The starting design was an antibody Fv whose heavy chain (HC) supplied most of the interface, with the light chain (LC) at one edge. Its target was the PTS EIIA type-1 domain of the beta-glucoside-specific EIIBCA component from Halalkalibacterium halodurans. All structures and effects on binding were computed, and none was tested experimentally.

Target: DEAFSSGALGEGIAIEPSEGKLFSPVSGMVTALYPTHHALGITTDRGAELLIHIGLDTVQLDGKFFTAHTIQGAQVEKGDLLIEFDIKEIKAAGYAVTTPVIVTN

Starting design: VH: QVQLVQSGAEVKKPGSSVKVSCKASGYTFTDSIIHWVRQAPGQGLEWMGEILILFGETDYNQRFKGRVTITADESTSTAYMELSSLRSEDTAVYYCARQRFFEYGYLDIWGQGTLVTVSS VL: DIVMTQTPLSLSVTPGQPASISCRSSQSLLESDDRNYLHWYLQKPGQSPQLLIYEVSNRFSGVPDRFSGSGSGTDFTLKISRVEAEDVGVYYCMQAYKYPYTFGQGTKLEIK

Predicted structure:
Amino acid sequence: DEAFSSGALGEGIAIEPSEGKLFSPVSGMVTALYPTHHALGITTDRGAELLIHIGLDTVQLDGKFFTAHTIQGAQVEKGDLLIEFDIKEIKAAGYAVTTPVIVTN
Amino acid sequence: QVQLVQSGAEVKKPGSSVKVSCKASGYTFTDSIIHWVRQAPGQGLEWMGEILILFGETDYNQRFKGRVTITADESTSTAYMELSSLRSEDTAVYYCARQRFFEYGYLDIWGQGTLVTVSS
Amino acid sequence: DIVMTQTPLSLSVTPGQPASISCRSSQSLLESDDRNYLHWYLQKPGQSPQLLIYEVSNRFSGVPDRFSGSGSGTDFTLKISRVEAEDVGVYYCMQAYKYPYTFGQGTKLEIK
């Protein structure tokens, strides 16, 4: 995916998910998990901080259509399922599912 | 050193608006969520809303029914809170406070507060 | 909205004696990970609030070990083992479990 939303925001990529499952791109600790489960942060053993935000403005869904499979403080491995989300329902509610993955440091 | 410095006290008439600034320094502004919390004289703390700086994503306490708008300017590392249609009950000290995104849930740095007085 | 209820609202303590402040939530703050999103702040006279304890029991940097927190679910307690003059102020609990975030009414601590 060549869509870089990070030019003004930091280094990262934007993913257009085809399946409503977010798998961890790295091994590390979940150091942030929004109560609405649409955004989280992972800090790797080497200190890289990744912010993952499922969709745009999706905080407004107040947790609807998102299911967490991880917790804040959890150690995760690359490939672990983190969040499930309902692409059809999110789009029907008027929100994009474009998912920025930004390295913030 | 990490700090949040707010704009000075304001006196406003009912029906007008106020915009309070909150300038951040000593850390990477885009790594944070800035919250606004107010405190009426002799009263407790009331959460007004927040902004995830990196995306400009906001969430507001519905008690303010669209009267509050929170924005940020990354180029100046400054967050703003605007409260419209002011009433005497809005007389309060308004605080900005930082939450680091990667330590979710708590407010570790607070601004000095801005007194807004609404009177005729 | 989750309502946070503090007791007592006012507390007068002889220096060197312990103090205890209760905070109760209208809903459980316990996530499935056994973590509670409950934090304590102190507002000293004339100052902004400052973080004291996060996630029930973790002391923030620079906070003396005479401060401790405990609790789970709906019932939380802040304890000061030996109150000192510098501890005077208003103590607030805050939940960050669900929007909108809410604070308790505050507990004013005074020295006798």

Numbering is sequential along each chain, and residues without an HC or LC prefix belong to the target. HC Leu54, HC Phe55, HC Phe101 and HC Phe102 covered a largely hydrophobic surface including Leu9, Tyr34, Leu40, Leu51 and Ile102. HC Glu57 hydrogen-bonded to His38 and His53, and HC Arg100 formed a salt bridge with Glu49. The LC met Pro35, Thr36, Ile71 and Gln72. Each mutant was built on and compared with the baseline, the best design up to that point.

## Mutant 1

HC Leu54Ile altered a contact with Leu9 and Ile102, HC Tyr106Arg changed a residue lacking stable target contacts, and LC Arg35Ile removed a hydrogen-bond donor to the Gln72 backbone. Predicted affinity fell sharply. No reliable pose emerged, leaving the cause unresolved.

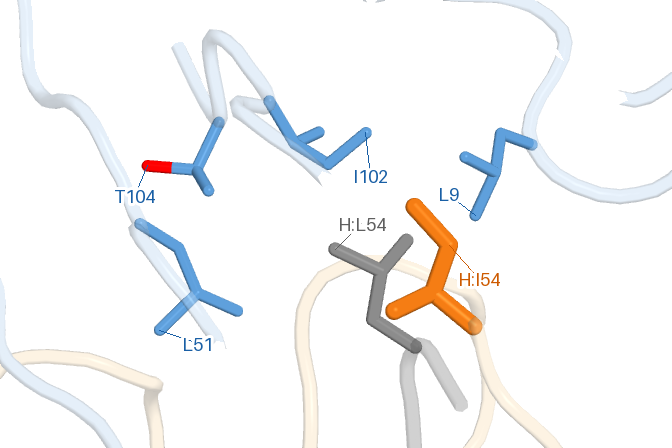
HC Leu54Ile is shown near Leu9 and Ile102, with the old side chain gray, the new one orange and target residues blue. Each close-up shows one of several predicted models, with close polar atoms joined by dashes; only those that persist from model to model count as bonds in the text.

## Mutant 2

HC Leu54Lys, HC Phe55Ile and HC Phe101Tyr replaced residues that together covered Leu9, Tyr34, Leu51 and their neighbors. Computed binding went down steeply, and the antibody could not be placed with confidence. Adding a charge and a hydroxyl to a hydrophobic interface may have been costly.

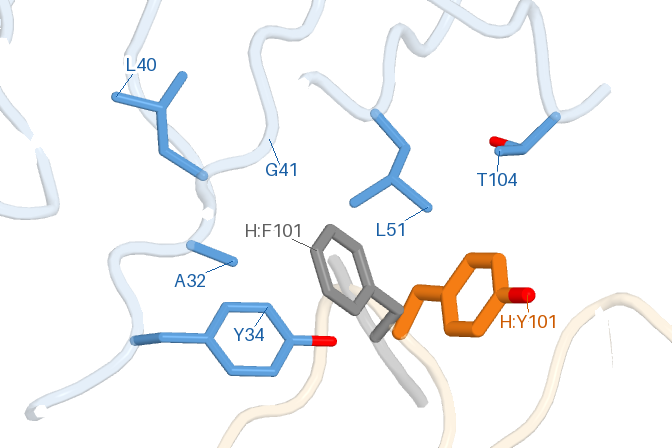
HC Phe101Tyr is shown with Ala32, Tyr34, Leu40 and Leu51.

## Mutant 3

HC Glu57Ile removed the hydrogen-bond partner of His38 and His53, while LC Asp33Val changed a contact with Ile71. Predicted affinity was about the same, and the baseline was retained. HC Ile57 lay against His53 and Leu56, and LC Val33 still met Ile71. Nonpolar contact and relief of repulsion from Asp57 may have offset the lost bonds.

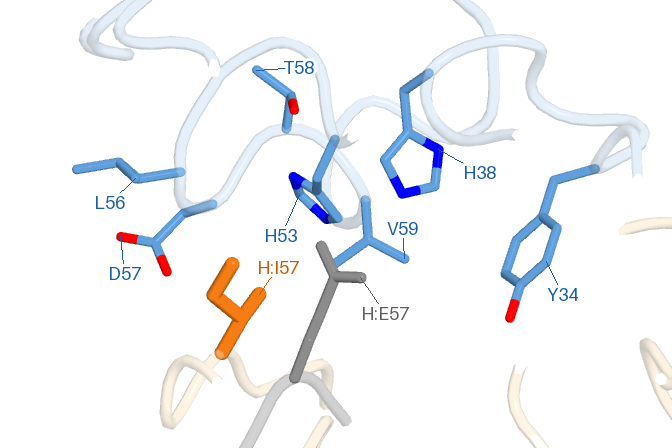
HC Glu57Ile is shown with His38, His53, Leu56 and Asp57.

## Mutant 4

HC Phe55Val removed a ring from Leu9, Leu51, His53 and Pro100, and HC Tyr104Gln removed another from Ala32, Tyr34 and Pro35. The modelled interaction got weaker. The antibody adopted a different pose, with HC Val55 at Ala48 and HC Gln104 at Phe23, suggesting that the smaller pair could not hold the original arrangement.

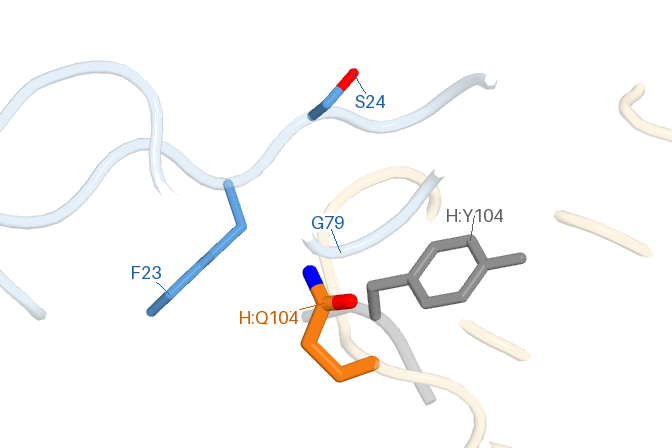
HC Tyr104Gln is shown near Phe23, with the old binder superimposed on the new pose.

## Mutant 5

HC Phe55Tyr added a hydroxyl to the ring beside Leu51 and His53, and HC Phe102Leu shrank a residue touching Gly41, Glu49, Leu50, Leu51 and Thr104. The pair was predicted to weaken binding greatly. No dependable pose was obtained, so a buried hydroxyl or an underfilled site remained only possible explanations.

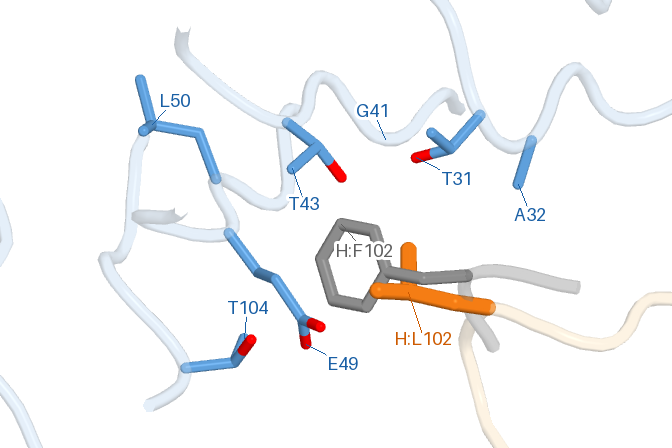
HC Phe102Leu is shown with Gly41, Glu49, Leu50 and Thr104.

## Mutant 6

HC Leu54Ile, beside Leu9 and Ile102, was combined with HC Tyr104Thr, beside Tyr34 and Pro35, and LC Arg35Ile, at Gln72. Computed binding went down. HC Ile54 kept only Ile102, HC Thr104 met Gln72 instead, and LC Ile35 touched Gln72 without a hydrogen bond. Lost packing and the lost bond plausibly both contributed.

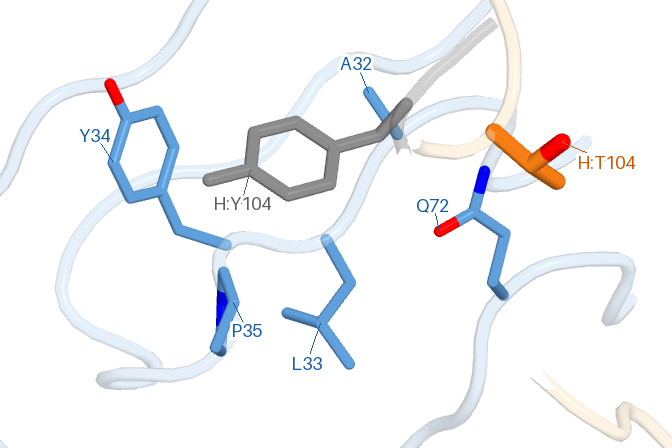
HC Tyr104Thr is shown with Tyr34, Pro35 and Gln72.

## Mutant 7

HC Leu54Ile and HC Tyr104Ser changed the same two HC sites, alongside LC Tyr101Phe at a marginal Pro35 contact. Predicted affinity fell substantially. HC Ile54 retained Leu9 and Ile102, but HC Ser104 only grazed Gln72 and LC Phe101 had no stable partner. Uncovering the surface around Pro35 without adequate compensation may explain the decline.

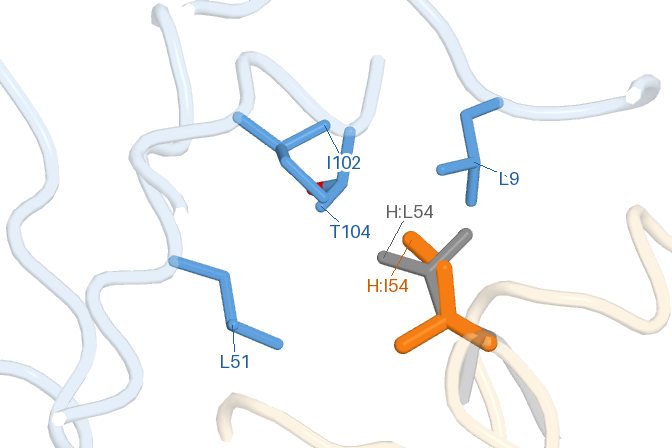
HC Leu54Ile is shown with Leu9, Leu51 and Ile102.

## Mutant 8

HC Glu57Thr shortened the partner of His38 and His53, and HC Glu103Leu replaced a residue that brushed Thr31. The modelled interaction got much weaker. The pose was uncertain, and loss of the HC Glu57 carboxylate seemed an incomplete explanation because mutant 3 had tolerated it.

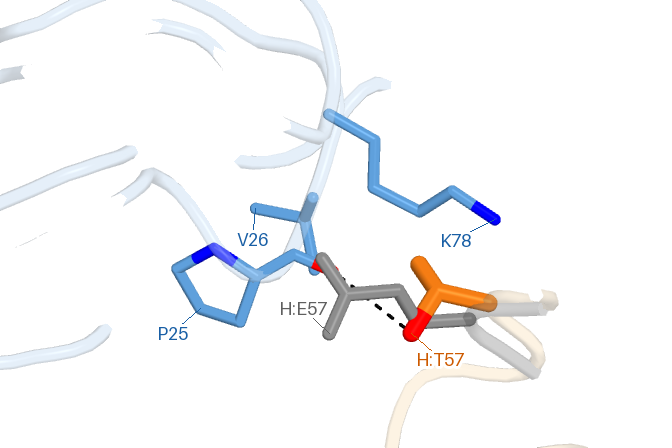
HC Glu57Thr is shown near Pro25, Val26 and Lys78, with the old binder superimposed on the new pose.

## Mutant 9

HC Phe55Met replaced the ring against Leu9, Leu51, His53 and Pro100, while HC Glu103Gly removed the side chain near Thr31. Predicted affinity rose, and this mutant became the baseline. HC Met55 retained His53 and Pro100, HC Leu52 reached Leu51, and the HC Gly103 backbone hydrogen-bonded to Gln72. HC Tyr104 moved from Ala32, Tyr34 and Pro35 to Gln72. A flexible methionine and a freer backbone may have let the loops settle, although their contributions were not separated.

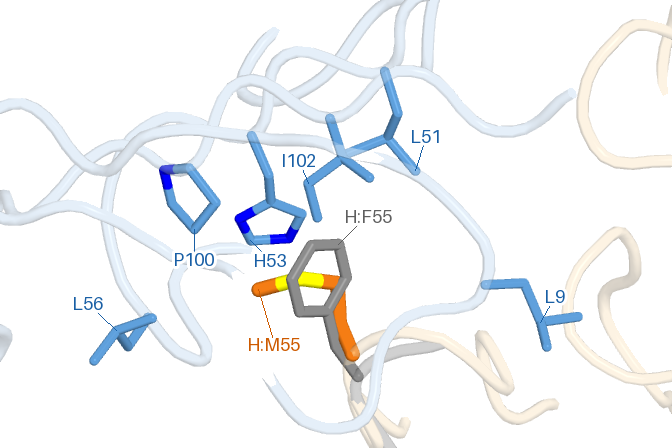
HC Phe55Met is shown with Leu51, His53 and Pro100.

## Mutant 10

HC Asp31Thr changed a faint Thr104 contact, accompanied by HC Leu54Ile at Ile102 and HC Tyr104Ser at Gln72. Computed binding was essentially unchanged, so none was kept. HC Thr31 rested on Thr104, HC Ile54 kept Ile102, and HC Ser104 hydrogen-bonded to Gln72. The tyrosine ring appeared less important in this baseline.

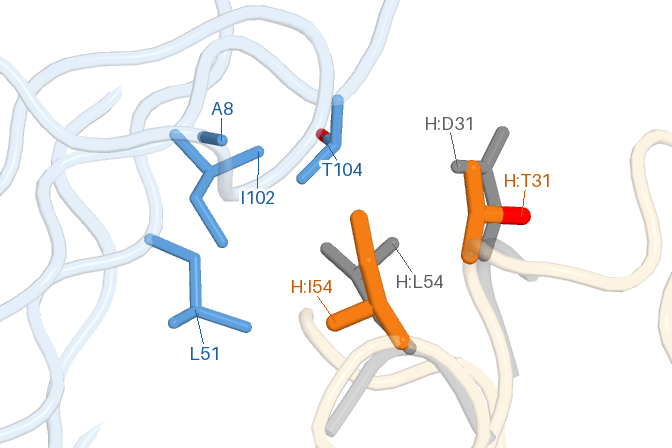
HC Leu54Ile and HC Asp31Thr are shown with Ile102 and Thr104.

## Mutant 11

HC Asp31Gln, near Thr104, and HC Met55Leu, at His53 and Pro100, accompanied HC Phe101Gln, which removed a ring from Ala32, Tyr34, Leu40 and Leu51. Predicted affinity held roughly level, and the baseline stood. HC Gln101 lacked stable contacts and HC Leu55 kept only His53. New interactions may have compensated, as HC Gln31 bonded to the Thr104 backbone and HC Phe102 reached Tyr34.

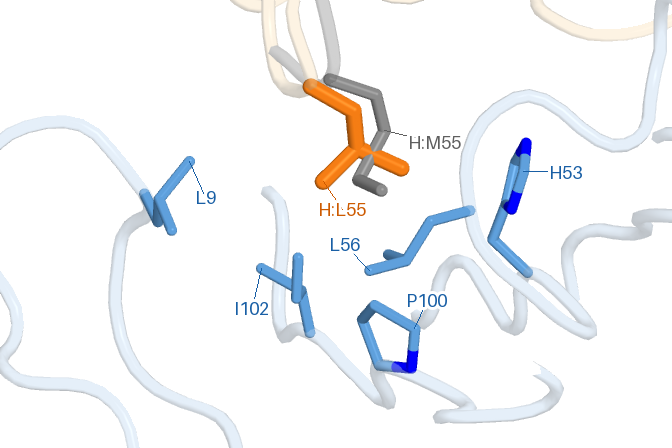
HC Met55Leu is shown with His53 and Pro100.

## Mutant 12

HC Leu52Phe enlarged a residue touching Tyr34 and Leu51, and HC Met55Phe restored the ring at His53 and Pro100. Computed binding went down markedly. Both rings contacted Leu51, while HC Leu54 lost Ile102 and HC Thr58 lost its backbone bond to Gln60. Two nearby phenylalanines may have crowded the loop.

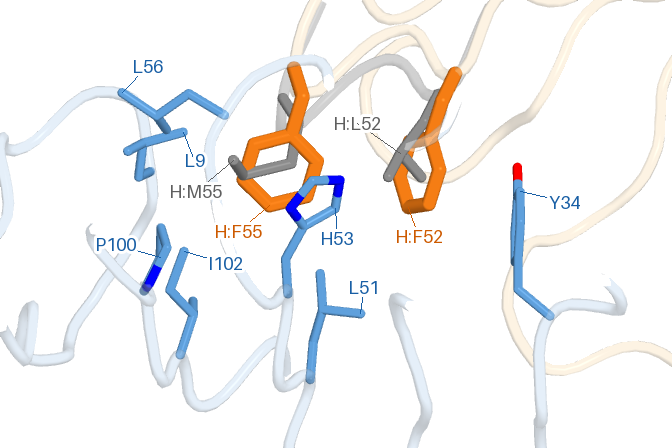
HC Met55Phe and HC Leu52Phe are shown with Tyr34, Leu51 and His53.

## Mutant 13

LC Arg35Ile and LC Tyr37Ile replaced two residues in light contact with Gln72. They were predicted to weaken binding. LC Ile35 still grazed Gln72, LC Ile37 had no steady partner, and several HC contacts shifted. The effect may have been indirect, since the local contacts explained little.

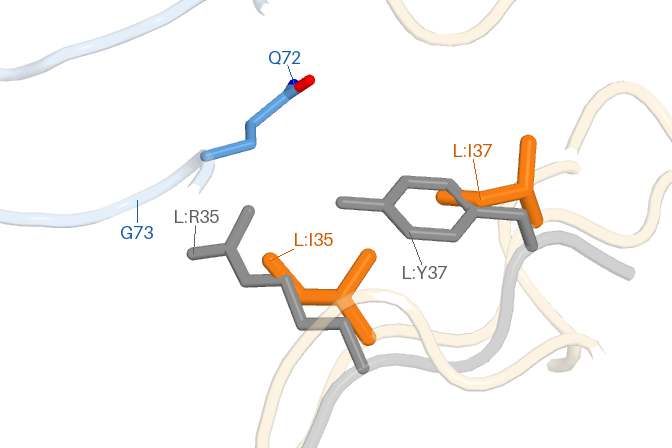
LC Arg35Ile and LC Tyr37Ile are shown with Gln72 and Gly73.

## Mutant 14

HC Asp31Thr, near Thr104, and HC Leu54Ile, at Ile102, were combined with LC Tyr37Leu, at the fringe of Gln72. The modelled interaction got stronger, and all three entered the baseline. HC Thr31 made fuller contact with Thr104, HC Ile54 retained Ile102, and LC Leu37 had no stable target contact. Mutant 10 shared both HC substitutions without a gain, suggesting that LC Leu37 helped indirectly or that HC Ser104 had masked a benefit.

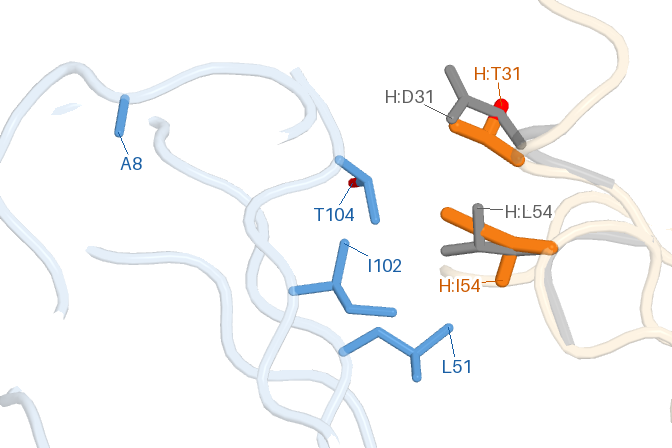
HC Leu54Ile and HC Asp31Thr are shown with Leu51, Ile102 and Thr104.

## Mutant 15

HC Met55Phe, at His53 and Pro100, and HC Gly103Glu, near Thr31, restored two starting residues, while HC Tyr104Gln changed a Gln72 contact. Predicted affinity fell. HC Phe55 added Leu51 and Ile102, and HC Gln104 hydrogen-bonded to Gln72, so these contacts did not explain the decline. It was nevertheless consistent with reversing mutant 9.

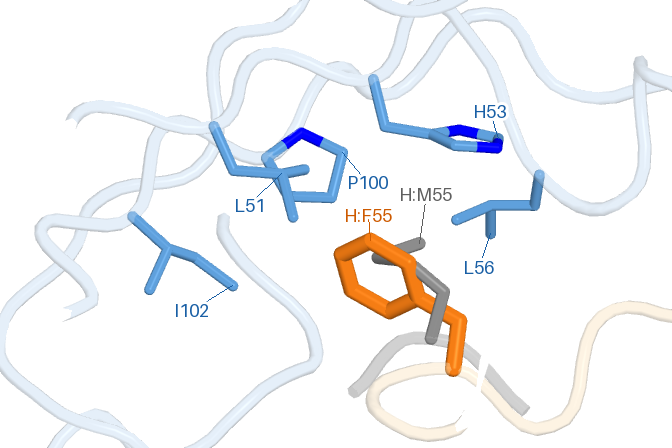
HC Met55Phe is shown with Leu51, His53, Pro100 and Ile102.

## Mutant 16

HC Ile33Ser and HC Glu50Lys changed a firm and a faint Tyr34 contact, respectively, and HC Glu57His replaced the partner of His38 and His53. Computed binding went down sharply, with no credible pose. Reduced packing and altered charge were plausible but unresolved causes.

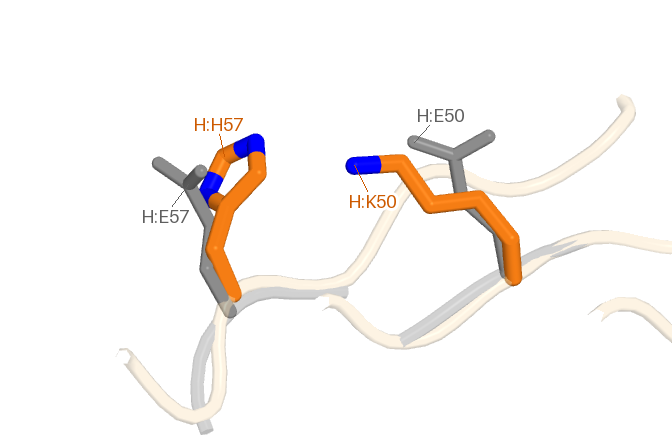
HC Glu57His and HC Glu50Lys are shown with the old binder superimposed on the new pose and no target residue close enough to draw.

## Mutant 17

HC Met55Leu, at His53 and Pro100, was joined by HC Thr58Ala, whose backbone bonded to Gln60, and LC Tyr101Phe, near Pro35. The modelled interaction got weaker. Both HC positions kept those contacts, but HC Glu57 lost hydrogen bonds to His38 and the Val59 backbone, suggesting an unfavorable shift of the loop.

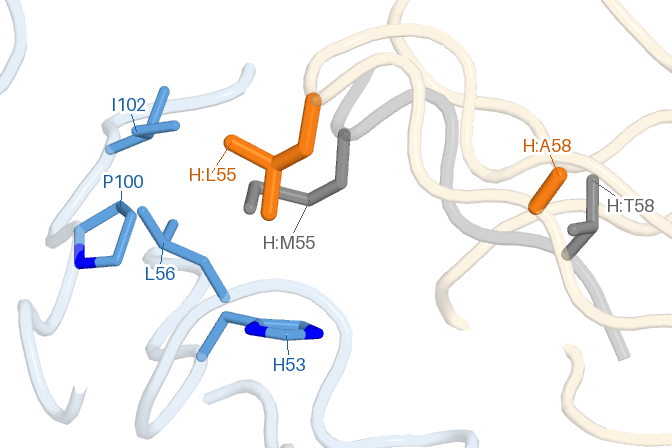
HC Met55Leu and HC Thr58Ala are shown with His53, Leu56 and Pro100.

## Mutant 18

HC Met55Ile changed the contact with His53 and Pro100, HC Phe102Trp enlarged the ring among Gly41, Glu49 and Thr104, and HC Tyr104His altered a Gln72 contact. Predicted affinity fell steeply. HC Trp102 gained hydrogen bonds to Glu49 and Thr104, but HC Thr31 lost Thr104, HC Ile55 lost Pro100, and HC His104 scarcely reached Gln72. The larger ring or the branched isoleucine may have disturbed neighboring packing.

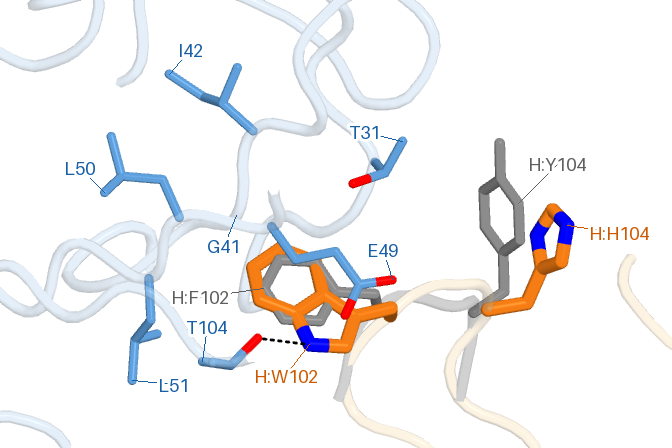
HC Phe102Trp and HC Tyr104His are shown with Gly41, Glu49 and Thr104.

## Mutant 19

HC Tyr104Gly removed the ring at Gln72, HC Gly105Thr changed a residue without stable target contacts, and LC Tyr101Phe altered one that brushed Pro35. The combination was predicted to strengthen binding slightly and became the baseline. None of the new residues made substantial contact, but HC Thr30 reached Leu9 and LC Ser32 reached Ile71, suggesting a small adjustment in seating.

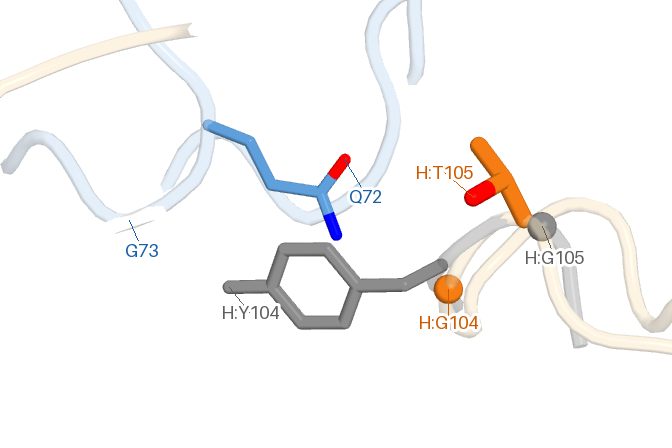
HC Tyr104Gly and HC Gly105Thr are shown with Gln72 and Gly73.

## Final design and target preferences

Mutant 19 ranked best overall, with a confidently modelled interface and predicted affinity far above that of the start. It carried HC Asp31Thr, HC Leu54Ile, HC Phe55Met, HC Glu103Gly, HC Tyr104Gly, HC Gly105Thr, LC Tyr37Leu and LC Tyr101Phe.

Final design: VH: QVQLVQSGAEVKKPGSSVKVSCKASGYTFTTSIIHWVRQAPGQGLEWMGEILIIMGETDYNQRFKGRVTITADESTSTAYMELSSLRSEDTAVYYCARQRFFGGTYLDIWGQGTLVTVSS VL: DIVMTQTPLSLSVTPGQPASISCRSSQSLLESDDRNLLHWYLQKPGQSPQLLIYEVSNRFSGVPDRFSGSGSGTDFTLKISRVEAEDVGVYYCMQAYKYPFTFGQGTKLEIK

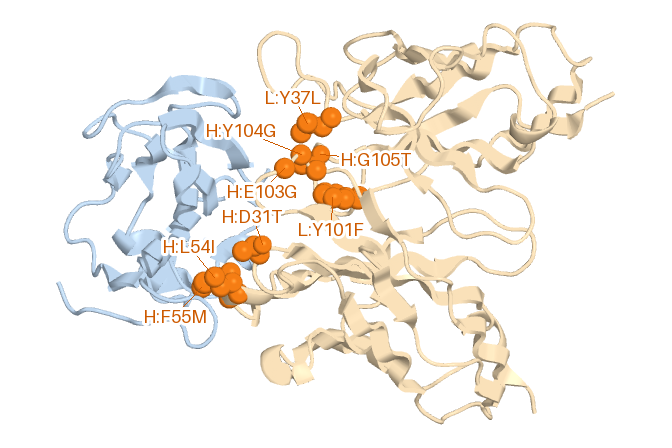
The final complex is shown with the target pale blue, the binder pale orange and side chains differing from the start as orange spheres.

The predictions favored a hydrophobic center, with HC Ile54 against Leu9 and Ile102, HC Met55 against His53 and Pro100, and HC Phe102 among Gly41, Leu51 and Thr104. HC Ile33, HC Leu52 and HC Phe101 surrounded Tyr34, while HC Glu57 supplied hydrogen bonds to His38 and His53. HC Phe101 and HC Glu57 were each replaceable in one combination, though without gain.

At the rim, the predictions favored a small neutral residue at HC 31, glycine at HC 103 with its backbone bonded to Gln72, and retention of LC Arg35 at Gln72. LC Tyr99 covered Pro35 and Thr36. Small residues at HC 104 were tolerated only once HC Met55 and HC Gly103 were present.

Disfavored combinations included those with aromatic or beta-branched residues at HC 55, leucine or tryptophan at HC 102, isoleucine at LC 35, or lysine at HC 50 or HC 54. Because every mutant carried several substitutions, these predicted preferences apply most securely to the combinations examined.